# Mutations in a minibinder against a DUF3221 domain-containing protein

The target is a DUF3221 domain-containing protein from Mesobacillus subterraneus.

Target sequence: MALKYIFISLLFLLSGCSDSINAPRTDNPTVKEMLSLNADADLFVAEGYVFSNASHVDWVNEYEYELGEQVGEITKQADTHWEFEDWTASSLPVGTRIYATNAPFYIAIVNGHEIPYIKLVEG

Starting minibinder: EELPYRLTFYRVDPEAFAENLSRNPEIREIDGFRVYIFEPEGKNLSVAIGAPLPEEDPRRRPALLLIARRDDPRFEEYLREALERLRRR

Co-folded model of the target and the binder:
């Protein structure tokens, strides 16, 4: 039992040598990364960050927020990462207004519906 | 030399991150972590998103993204090592 566990641990250490060669990154997620994993990802970029749809995030849906000031408006819609610039969205219509709240997320208003978006930041 | 996997750490809300990236994930609890495992449509990849259990503040906790070849028999080994590295961050 113990010898077998030690042997497995040694193999794991040998596999772990890749850490010294390819140190993991601690960066903000990019549009390129997200769209490569899900071409239908619902996101926008603004203020140098990616914002991701949070409609199905439980703590967001339970949060009693108050709308604040408008922080921007979607000016472009694109489905390829190299076309993304400030206020470009993958799904939100051009003209969608984006609002700050008293919570740590923004709200997009689409046809009267309030849709939450969370800034994907390294924090 | 090409590694058999890619590992990235983020400080993001893990449920927002996982929801927007995954489709029909396998959700597992491993040693105090919630892990979302899925295979992106049209790609020969297995992906895991892992983060501390939700009784922590999920908005401020590190999350991991692990990507490997879909049929890699060592995927579980990569994942367990990655989770231990996440714990130490």

All structures and effects on binding described here come from computation, and none from experiment.

Design 1. Y10W+E15R changed two contact residues of the starting binder. Tyr10, on the first strand, lay against the target's Asp27, Asn28 and Pro29 and hydrogen-bonded to its Glu33. Glu15, in the first helix, touched the target's Val57. The pair was predicted to diminish binding sharply and was dropped. No reliable pose emerged, so any explanation is an inference: tryptophan is bulkier than tyrosine and lacks its hydroxyl, while arginine reverses the charge at position 15.

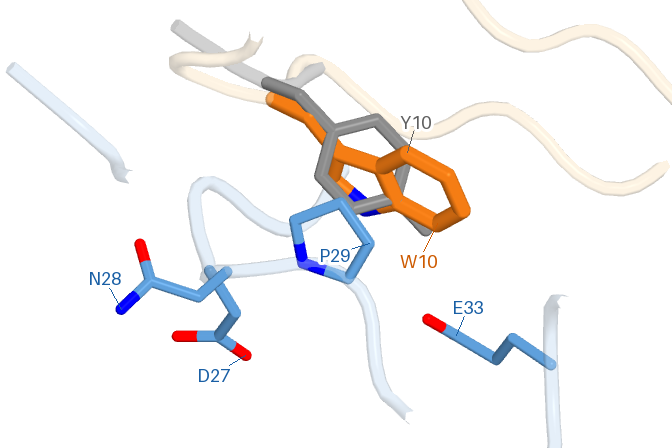
Y10W beside the target's Asp27, Asn28, Pro29 and Glu33, with the old side chain gray, the new one orange and target residues blue. In every panel, a dashed line is a polar contact in that particular model; the description keeps to bonds found in a majority of the models.

Design 2. Y10F+V12I+R89E removed the Tyr10 hydroxyl and enlarged Val12, which touched the target's Pro29 and Leu120. The terminal Arg89 had no regular partner. This design came out far behind the start in the prediction and was discarded. It too could not be placed with confidence. Phenylalanine keeps the ring but cannot hydrogen-bond to Glu33, a plausible cost, although crowding by Ile12 could also have contributed.

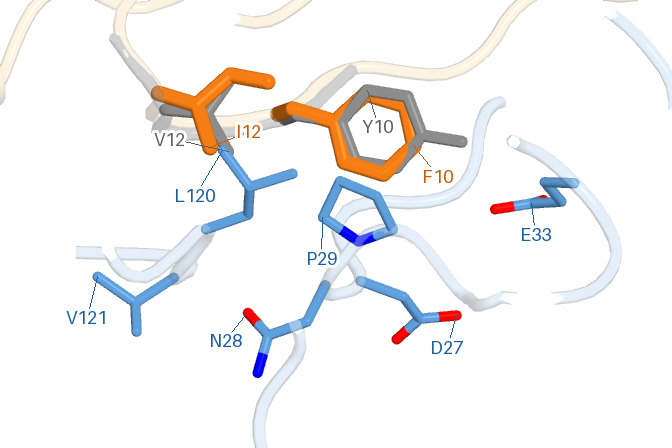
Y10F and V12I with the target's Asp27, Asn28, Pro29, Glu33 and Leu120.

Design 3. D57P+P58G+R61Q altered two binder loop residues and one in the fifth strand, none in steady contact with the target. The design outperformed the start in silico and became the best design so far. In a shifted pose, Pro57 rested against the target's Trp59, Gly58 grazed it and Gln61 made no lasting contact. The binder's Arg11 lost the target's Gly123, and Val12 lost Leu120. Proline's nonpolar ring suits the flat face of a tryptophan, which may explain the gain, though the three mutations were not separated.

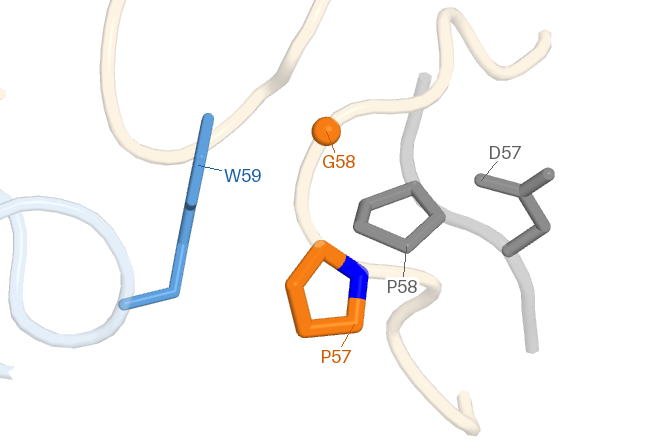
D57P and P58G beside the target's Trp59.

Design 4. K43S+P57D shortened Lys43, a loop residue that only brushed the target's Ser36, and put aspartate back where Pro57 met Trp59. The result was a poorer predicted binder and was not kept. Ser43 had no steady contact, while Asp57 still touched Trp59. The pose moved, adding a backbone hydrogen bond from the binder's Phe9 to the target's Arg25 and restoring Arg11's contact with Gly123. Those additions were not enough, perhaps because a carboxylate is a less suitable neighbor for the tryptophan ring than proline is.

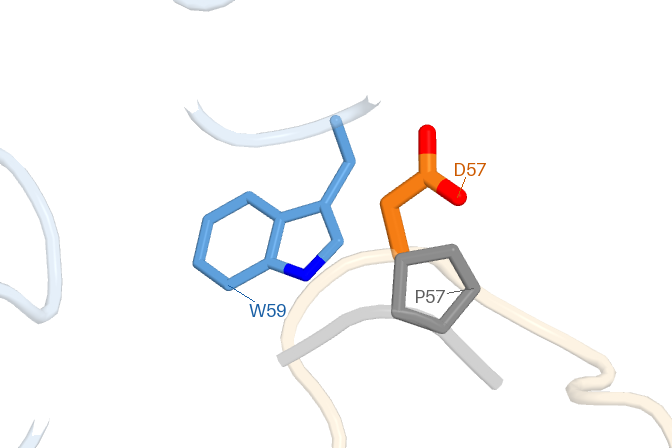
P57D next to the target's Trp59.

Design 5. E39Y+G58P+E81I returned proline to position 58, where glycine had only skimmed the target's Trp59. It also replaced two glutamates without steady target contacts, one in a loop and one in the second helix. The combination was predicted to improve binding, and all three mutations were carried forward. Pro58 lay against the target's Trp59 and Pro104, while Tyr39 and Ile81 stayed out of the interface. As the pose adjusted, the binder's Val12 regained Leu120 and Ala16 lost Ile118. Consecutive prolines probably stiffened the loop and offered more nonpolar surface, but an indirect effect of the other two mutations remains possible.

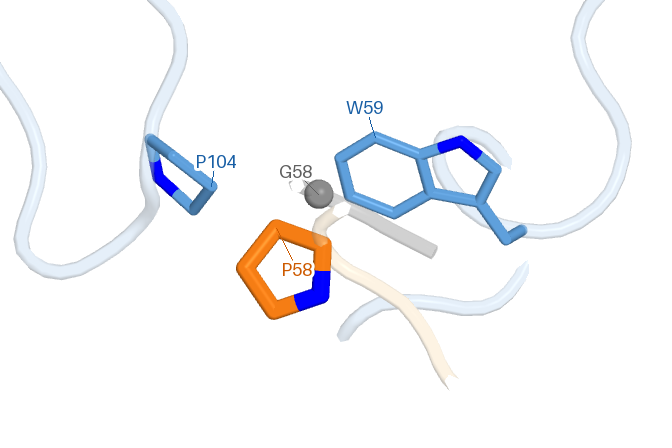
G58P with the target's Trp59 and Pro104.

Design 6. P40V+P58N+R60K changed three binder loop residues. Pro40 touched the target's Leu37, and Pro58 its Trp59 and Pro104. Arg60 lay along the target's Val121 and hydrogen-bonded to the backbone there and at Lys119. The design underperformed the best design so far in silico and was set aside. Val40 kept Leu37 and Ala16 regained Ile118, but Asn58 reached only Trp59, and Lys60 touched Gly123 without either hydrogen bond. Lysine retains arginine's charge but not its broad, multi-donor head. That difference and the loss of the proline at 58 are both plausible causes.

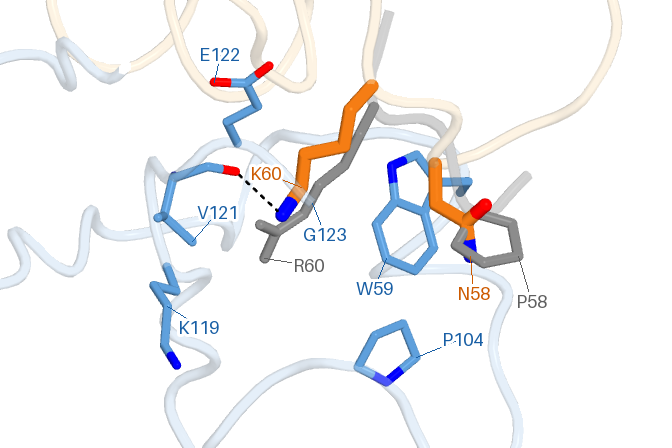
R60K and P58N near the target's Trp59, Pro104, Lys119, Val121 and Gly123.

Design 7. E1Q+N20M changed the binder's first residue, which had no steady contact, and Asn20 in the first helix. Asn20 touched the target's Met34 and Ser52, hydrogen-bonded to Ser52 and the Asp42 backbone, and bonded through its own backbone to Asn38. The mutations were predicted to impair binding severely and were abandoned. No dependable pose was found. Methionine is the likelier culprit, since it is longer than asparagine and cannot replace its side-chain hydrogen bonds.

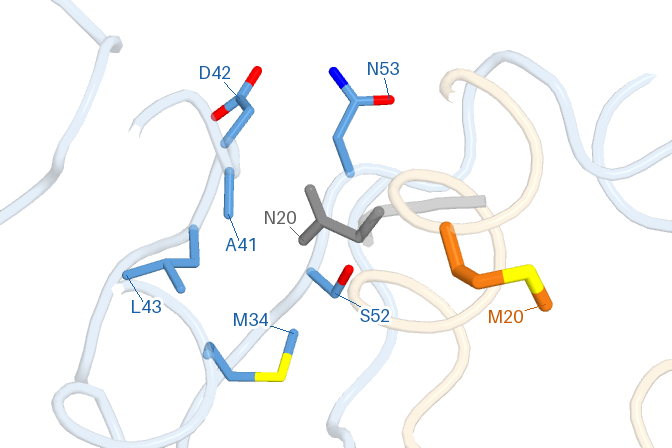
N20M among the target's Met34, Ala41, Asp42 and Ser52.

Design 8. Y10D+E19N replaced Tyr10, still on the target's Asp27 to Pro29 loop and bonded to Glu33, and the helix residue Glu19, which touched the target's His56. This was a much poorer predicted binder and went no further. The modelling gave no trustworthy pose. Aspartate would remove the ring and put a negative charge near Asp27 and Glu33. Three different replacements of Tyr10 had now accompanied large losses, suggesting that both ring and hydroxyl matter, although none was tested alone.

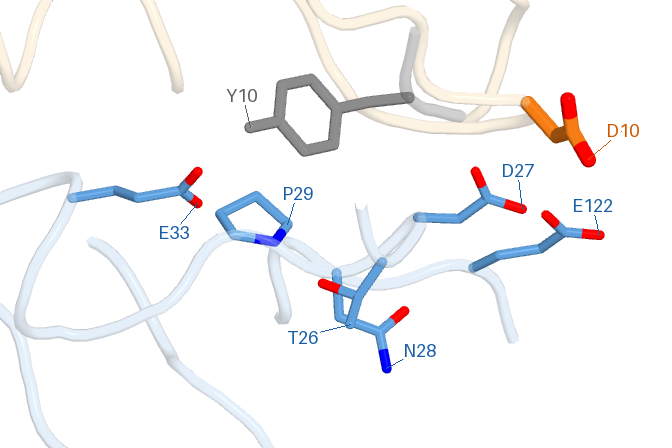
Y10D facing the target's Asp27, Asn28, Pro29 and Glu33.

Design 9. R6Q+E15I+R60V changed Arg6, a strand residue with no steady partner, and two hydrogen-bonding residues. Glu15 touched the target's Val57 and now bonded to the backbone of Asp58, despite the nearby like charge. Arg60 bonded to the backbone of the target's Lys119 and Val121. The design fell far behind in the prediction and was not retained. Its pose was too uncertain to interpret. Neither isoleucine nor valine can make side-chain hydrogen bonds, so either replacement could account for the loss.

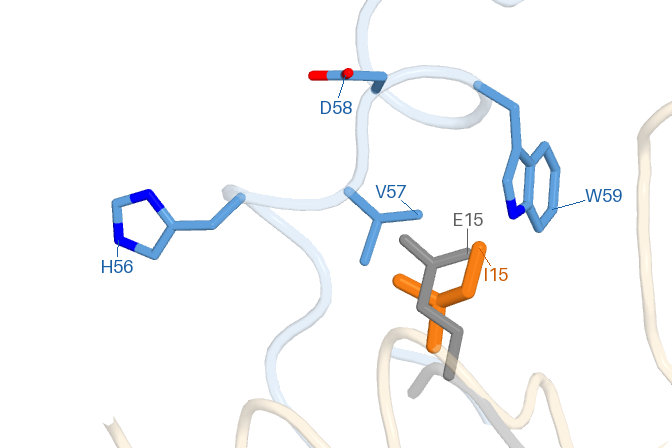
E15I beside the target's His56, Val57, Asp58 and Trp59.

Design 10. E1D+E15L paired a conservative change at the noncontacting N terminus with leucine in place of Glu15, the partner of the target's Val57 and Asp58. It underperformed by a wide margin in silico, and neither mutation was kept. In a shifted pose, Asp1 still had no partner, and Leu15 touched Val57 without the bond to the Asp58 backbone. Removing a like-charge pairing might have seemed helpful, but the hydrogen bond was apparently worth more. This reading also fits the arginine and isoleucine variants, since neither can accept a hydrogen bond through its side chain.

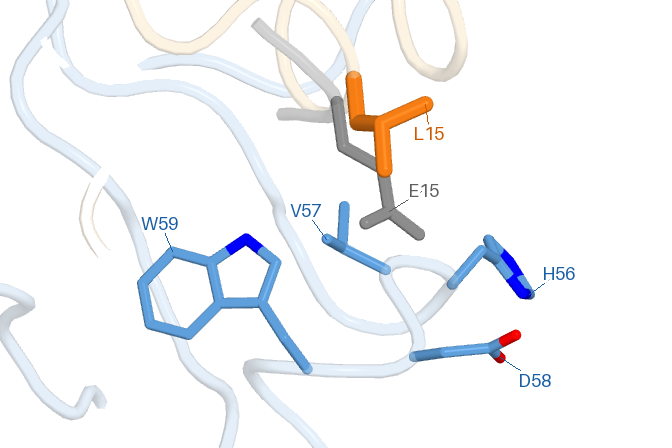
E15L with the target's His56, Val57, Asp58 and Trp59.

Design 11. T8R+N20T replaced Thr8, a first-strand residue touching the target's Arg25, and Asn20, with its hydrogen bonds to the target's Asn38, Asp42 and Ser52. The pair was predicted to boost binding and became the best design so far. Thr20 kept the Asn38 and Ser52 bonds, gave up Asp42 and Met34, and gained contact with Leu120. Arg8 only grazed the target's Asp27 and Glu33. The pose shifted, bringing Ala16 onto Ile118, while the binder's Asp13 stopped packing against Trp59. Threonine seems to suit this site by offering a hydroxyl to Ser52 and a methyl group toward Leu120. Arg8 may also have helped through attraction to the two acidic residues.

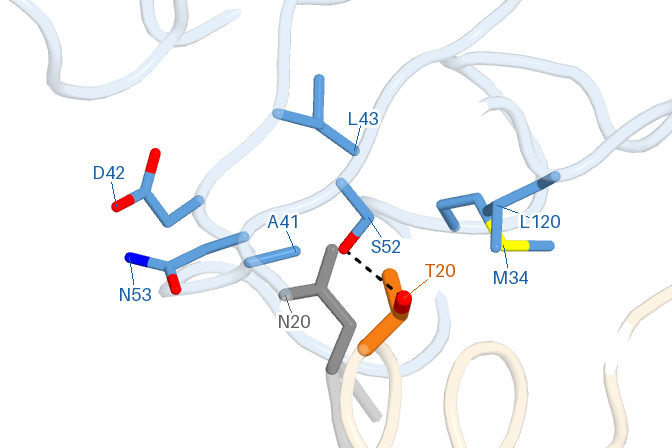
N20T among the target's Met34, Asp42, Ser52 and Leu120.

Design 12. F17L+E19L put two leucines into the binder's first helix. Phe17 had touched the target's Pro29 and Met34, and Glu19 its His56. The design came out ahead in the prediction, and both mutations were adopted. Leu17 kept Met34 but no longer reached Pro29, while Leu19 covered both His56 and Val57. The added nonpolar contact at position 19 is a plausible source of the gain, and leucine is also a good helix former. The contacts show no clear benefit from the smaller residue at 17.

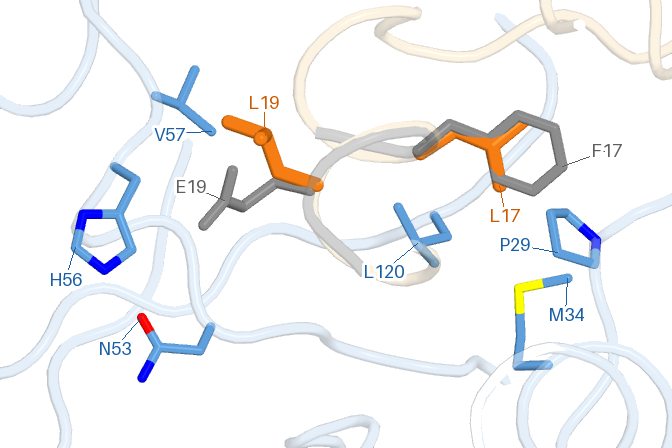
F17L and E19L with the target's Pro29, Met34, His56 and Val57.

Design 13. V12L+T20W+R59V enlarged two binder residues that met the target's Leu120: Val12, and Thr20, which also bonded to Asn38 and Ser52. It also shortened Arg59, a loop residue lying against the target's Trp59. These mutations were predicted to diminish binding greatly and were discarded. No credible pose was obtained. Tryptophan probably could not fit the space that held threonine, though the other two changes may share responsibility.

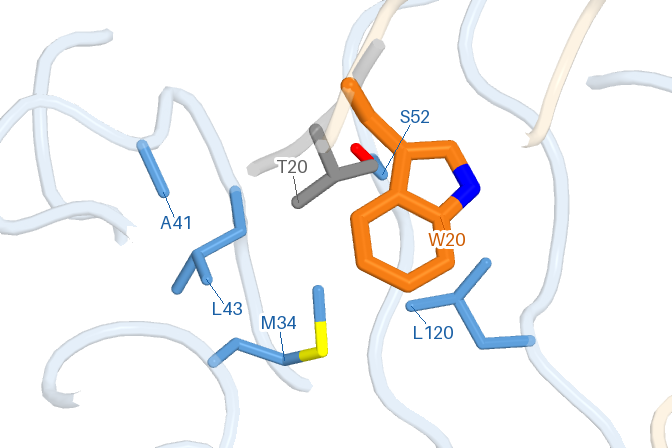
T20W beside the target's Met34, Ala41, Leu43, Ser52 and Leu120.

Design 14. T20Q+L21Q placed glutamines at adjacent helix positions. Thr20 contacted the target's Asn38, Ser52 and Leu120, and Leu21 sat against its Met34 and Leu37. The outcome was a far poorer predicted binder, which was not taken forward. Gln20 kept the Asn38 and Ser52 hydrogen bonds, added one to the Asp42 backbone and touched Ala41, but lost Leu120. Gln21 held only Leu37. Elsewhere, the binder's Lys43 and Val47 gained contact with Ser36 and Leu37, respectively, while Tyr10 lost Asp27 and Asn28 and Leu19 lost Val57. The extra hydrogen bond apparently could not offset a longer side chain at 20 and a polar amide on the hydrophobic patch at 21.

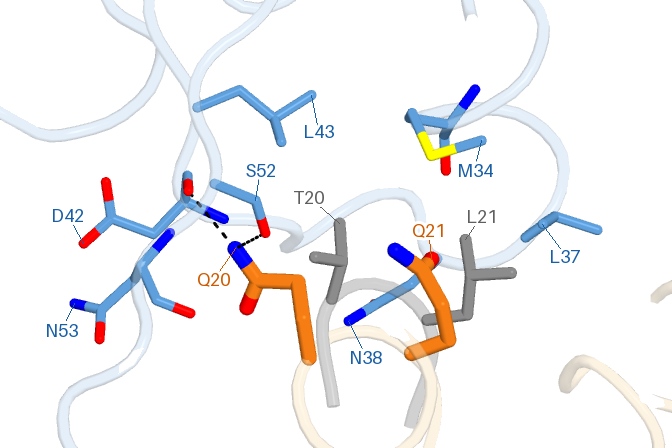
T20Q and L21Q with the target's Met34, Leu37, Asn38, Asp42 and Ser52.

Design 15. D13S+L19E shortened the loop residue Asp13, which hydrogen-bonded to the target's Trp59 and touched Ile118. It also restored glutamate where Leu19 covered His56 and Val57. The design was predicted to impair binding, so the best design so far stood. Ser13 kept the Trp59 bond without Ile118, and Glu19 touched only His56. The binder's Thr20 gained Met34, but Glu15 lost its bond to the Asp58 backbone. The result supports leucine at 19, although the simultaneous change at 13 prevents a firm attribution.

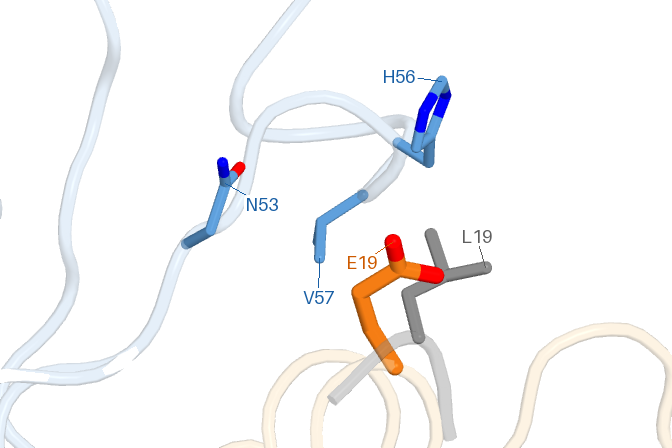
L19E next to the target's Asn53, His56 and Val57.

Design 16. D13N+A16V+R23Q neutralized Asp13, the partner of the target's Trp59 and Ile118, and enlarged Ala16, which also touched Ile118. It further replaced Arg23, a loop residue that lay against the target's His56 and hydrogen-bonded to it. The design underperformed in silico and was not adopted. Val16 reached Val57, Ile118 and Leu120, and the binder's Arg8 and Val12 gained contact with Asp27 and Pro29, respectively. However, Asn13 scarcely met Trp59, Gln23 lost His56, Glu15 lost its Asp58 bond and Pro57 left Trp59. The lost hydrogen bonds probably outweighed the added packing, and valine may have crowded its neighbors.

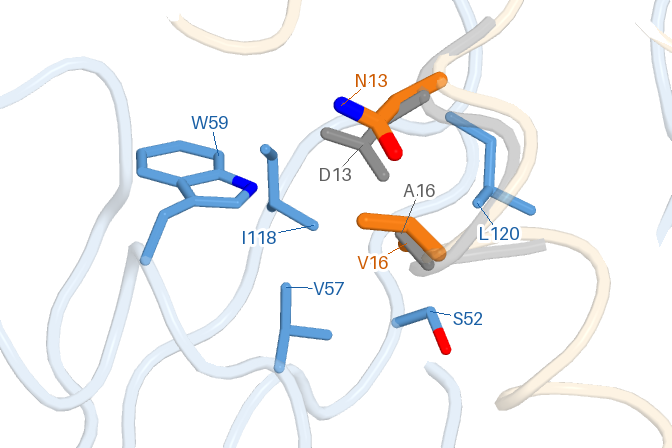
A16V and D13N among the target's Val57, Trp59, Ile118 and Leu120.

The best design overall was design 12, a far better predicted binder than the start, with a confidently modelled interface. It carried T8R+F17L+E19L+N20T+E39Y+D57P+R61Q+E81I.

Final sequence: EELPYRLRFYRVDPEALALTLSRNPEIREIDGFRVYIFYPEGKNLSVAIGAPLPEEPPRRQPALLLIARRDDPRFEEYLRIALERLRRR

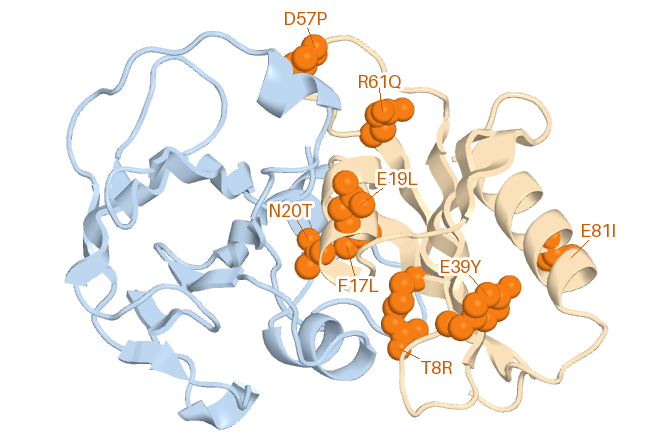
The final complex, with the target pale blue, the binder pale orange and side chains that differ from the start shown as orange spheres.

The predictions favor a binder whose first strand and helix combine specific hydrogen bonds with close nonpolar contact, though mutations always came in groups, so single-position preferences are inferred. They favor tyrosine at 10 for the target's Asp27 to Pro29 loop and Glu33, aspartate at 13 for Trp59, glutamate at 15 for the Asp58 backbone, and arginine at 23 for His56. Position 20 appears to need a compact polar residue, with threonine serving both Ser52 and Leu120. Val12 and Ala16 supply small side chains against Leu120 and Ile118, and enlarging them was never part of a gain.

Nonpolar residues are favored over the target's Met34 and Leu37, which the binder covered with Leu17, Leu21, Pro40, Leu65 and Ile67, and at position 19, where leucine spanned His56 and Val57. Prolines at 57 and 58 suit the target's Trp59 and Pro104. Arg11 and Arg60 met the target's C terminus and are worth retaining, although Arg60's earlier hydrogen bonds were absent from the final model. The predictions argue against replacing Tyr10, putting hydrophobic or positive residues at 15, using long or bulky residues at 20, and introducing polar side chains at 21, 57 or 58.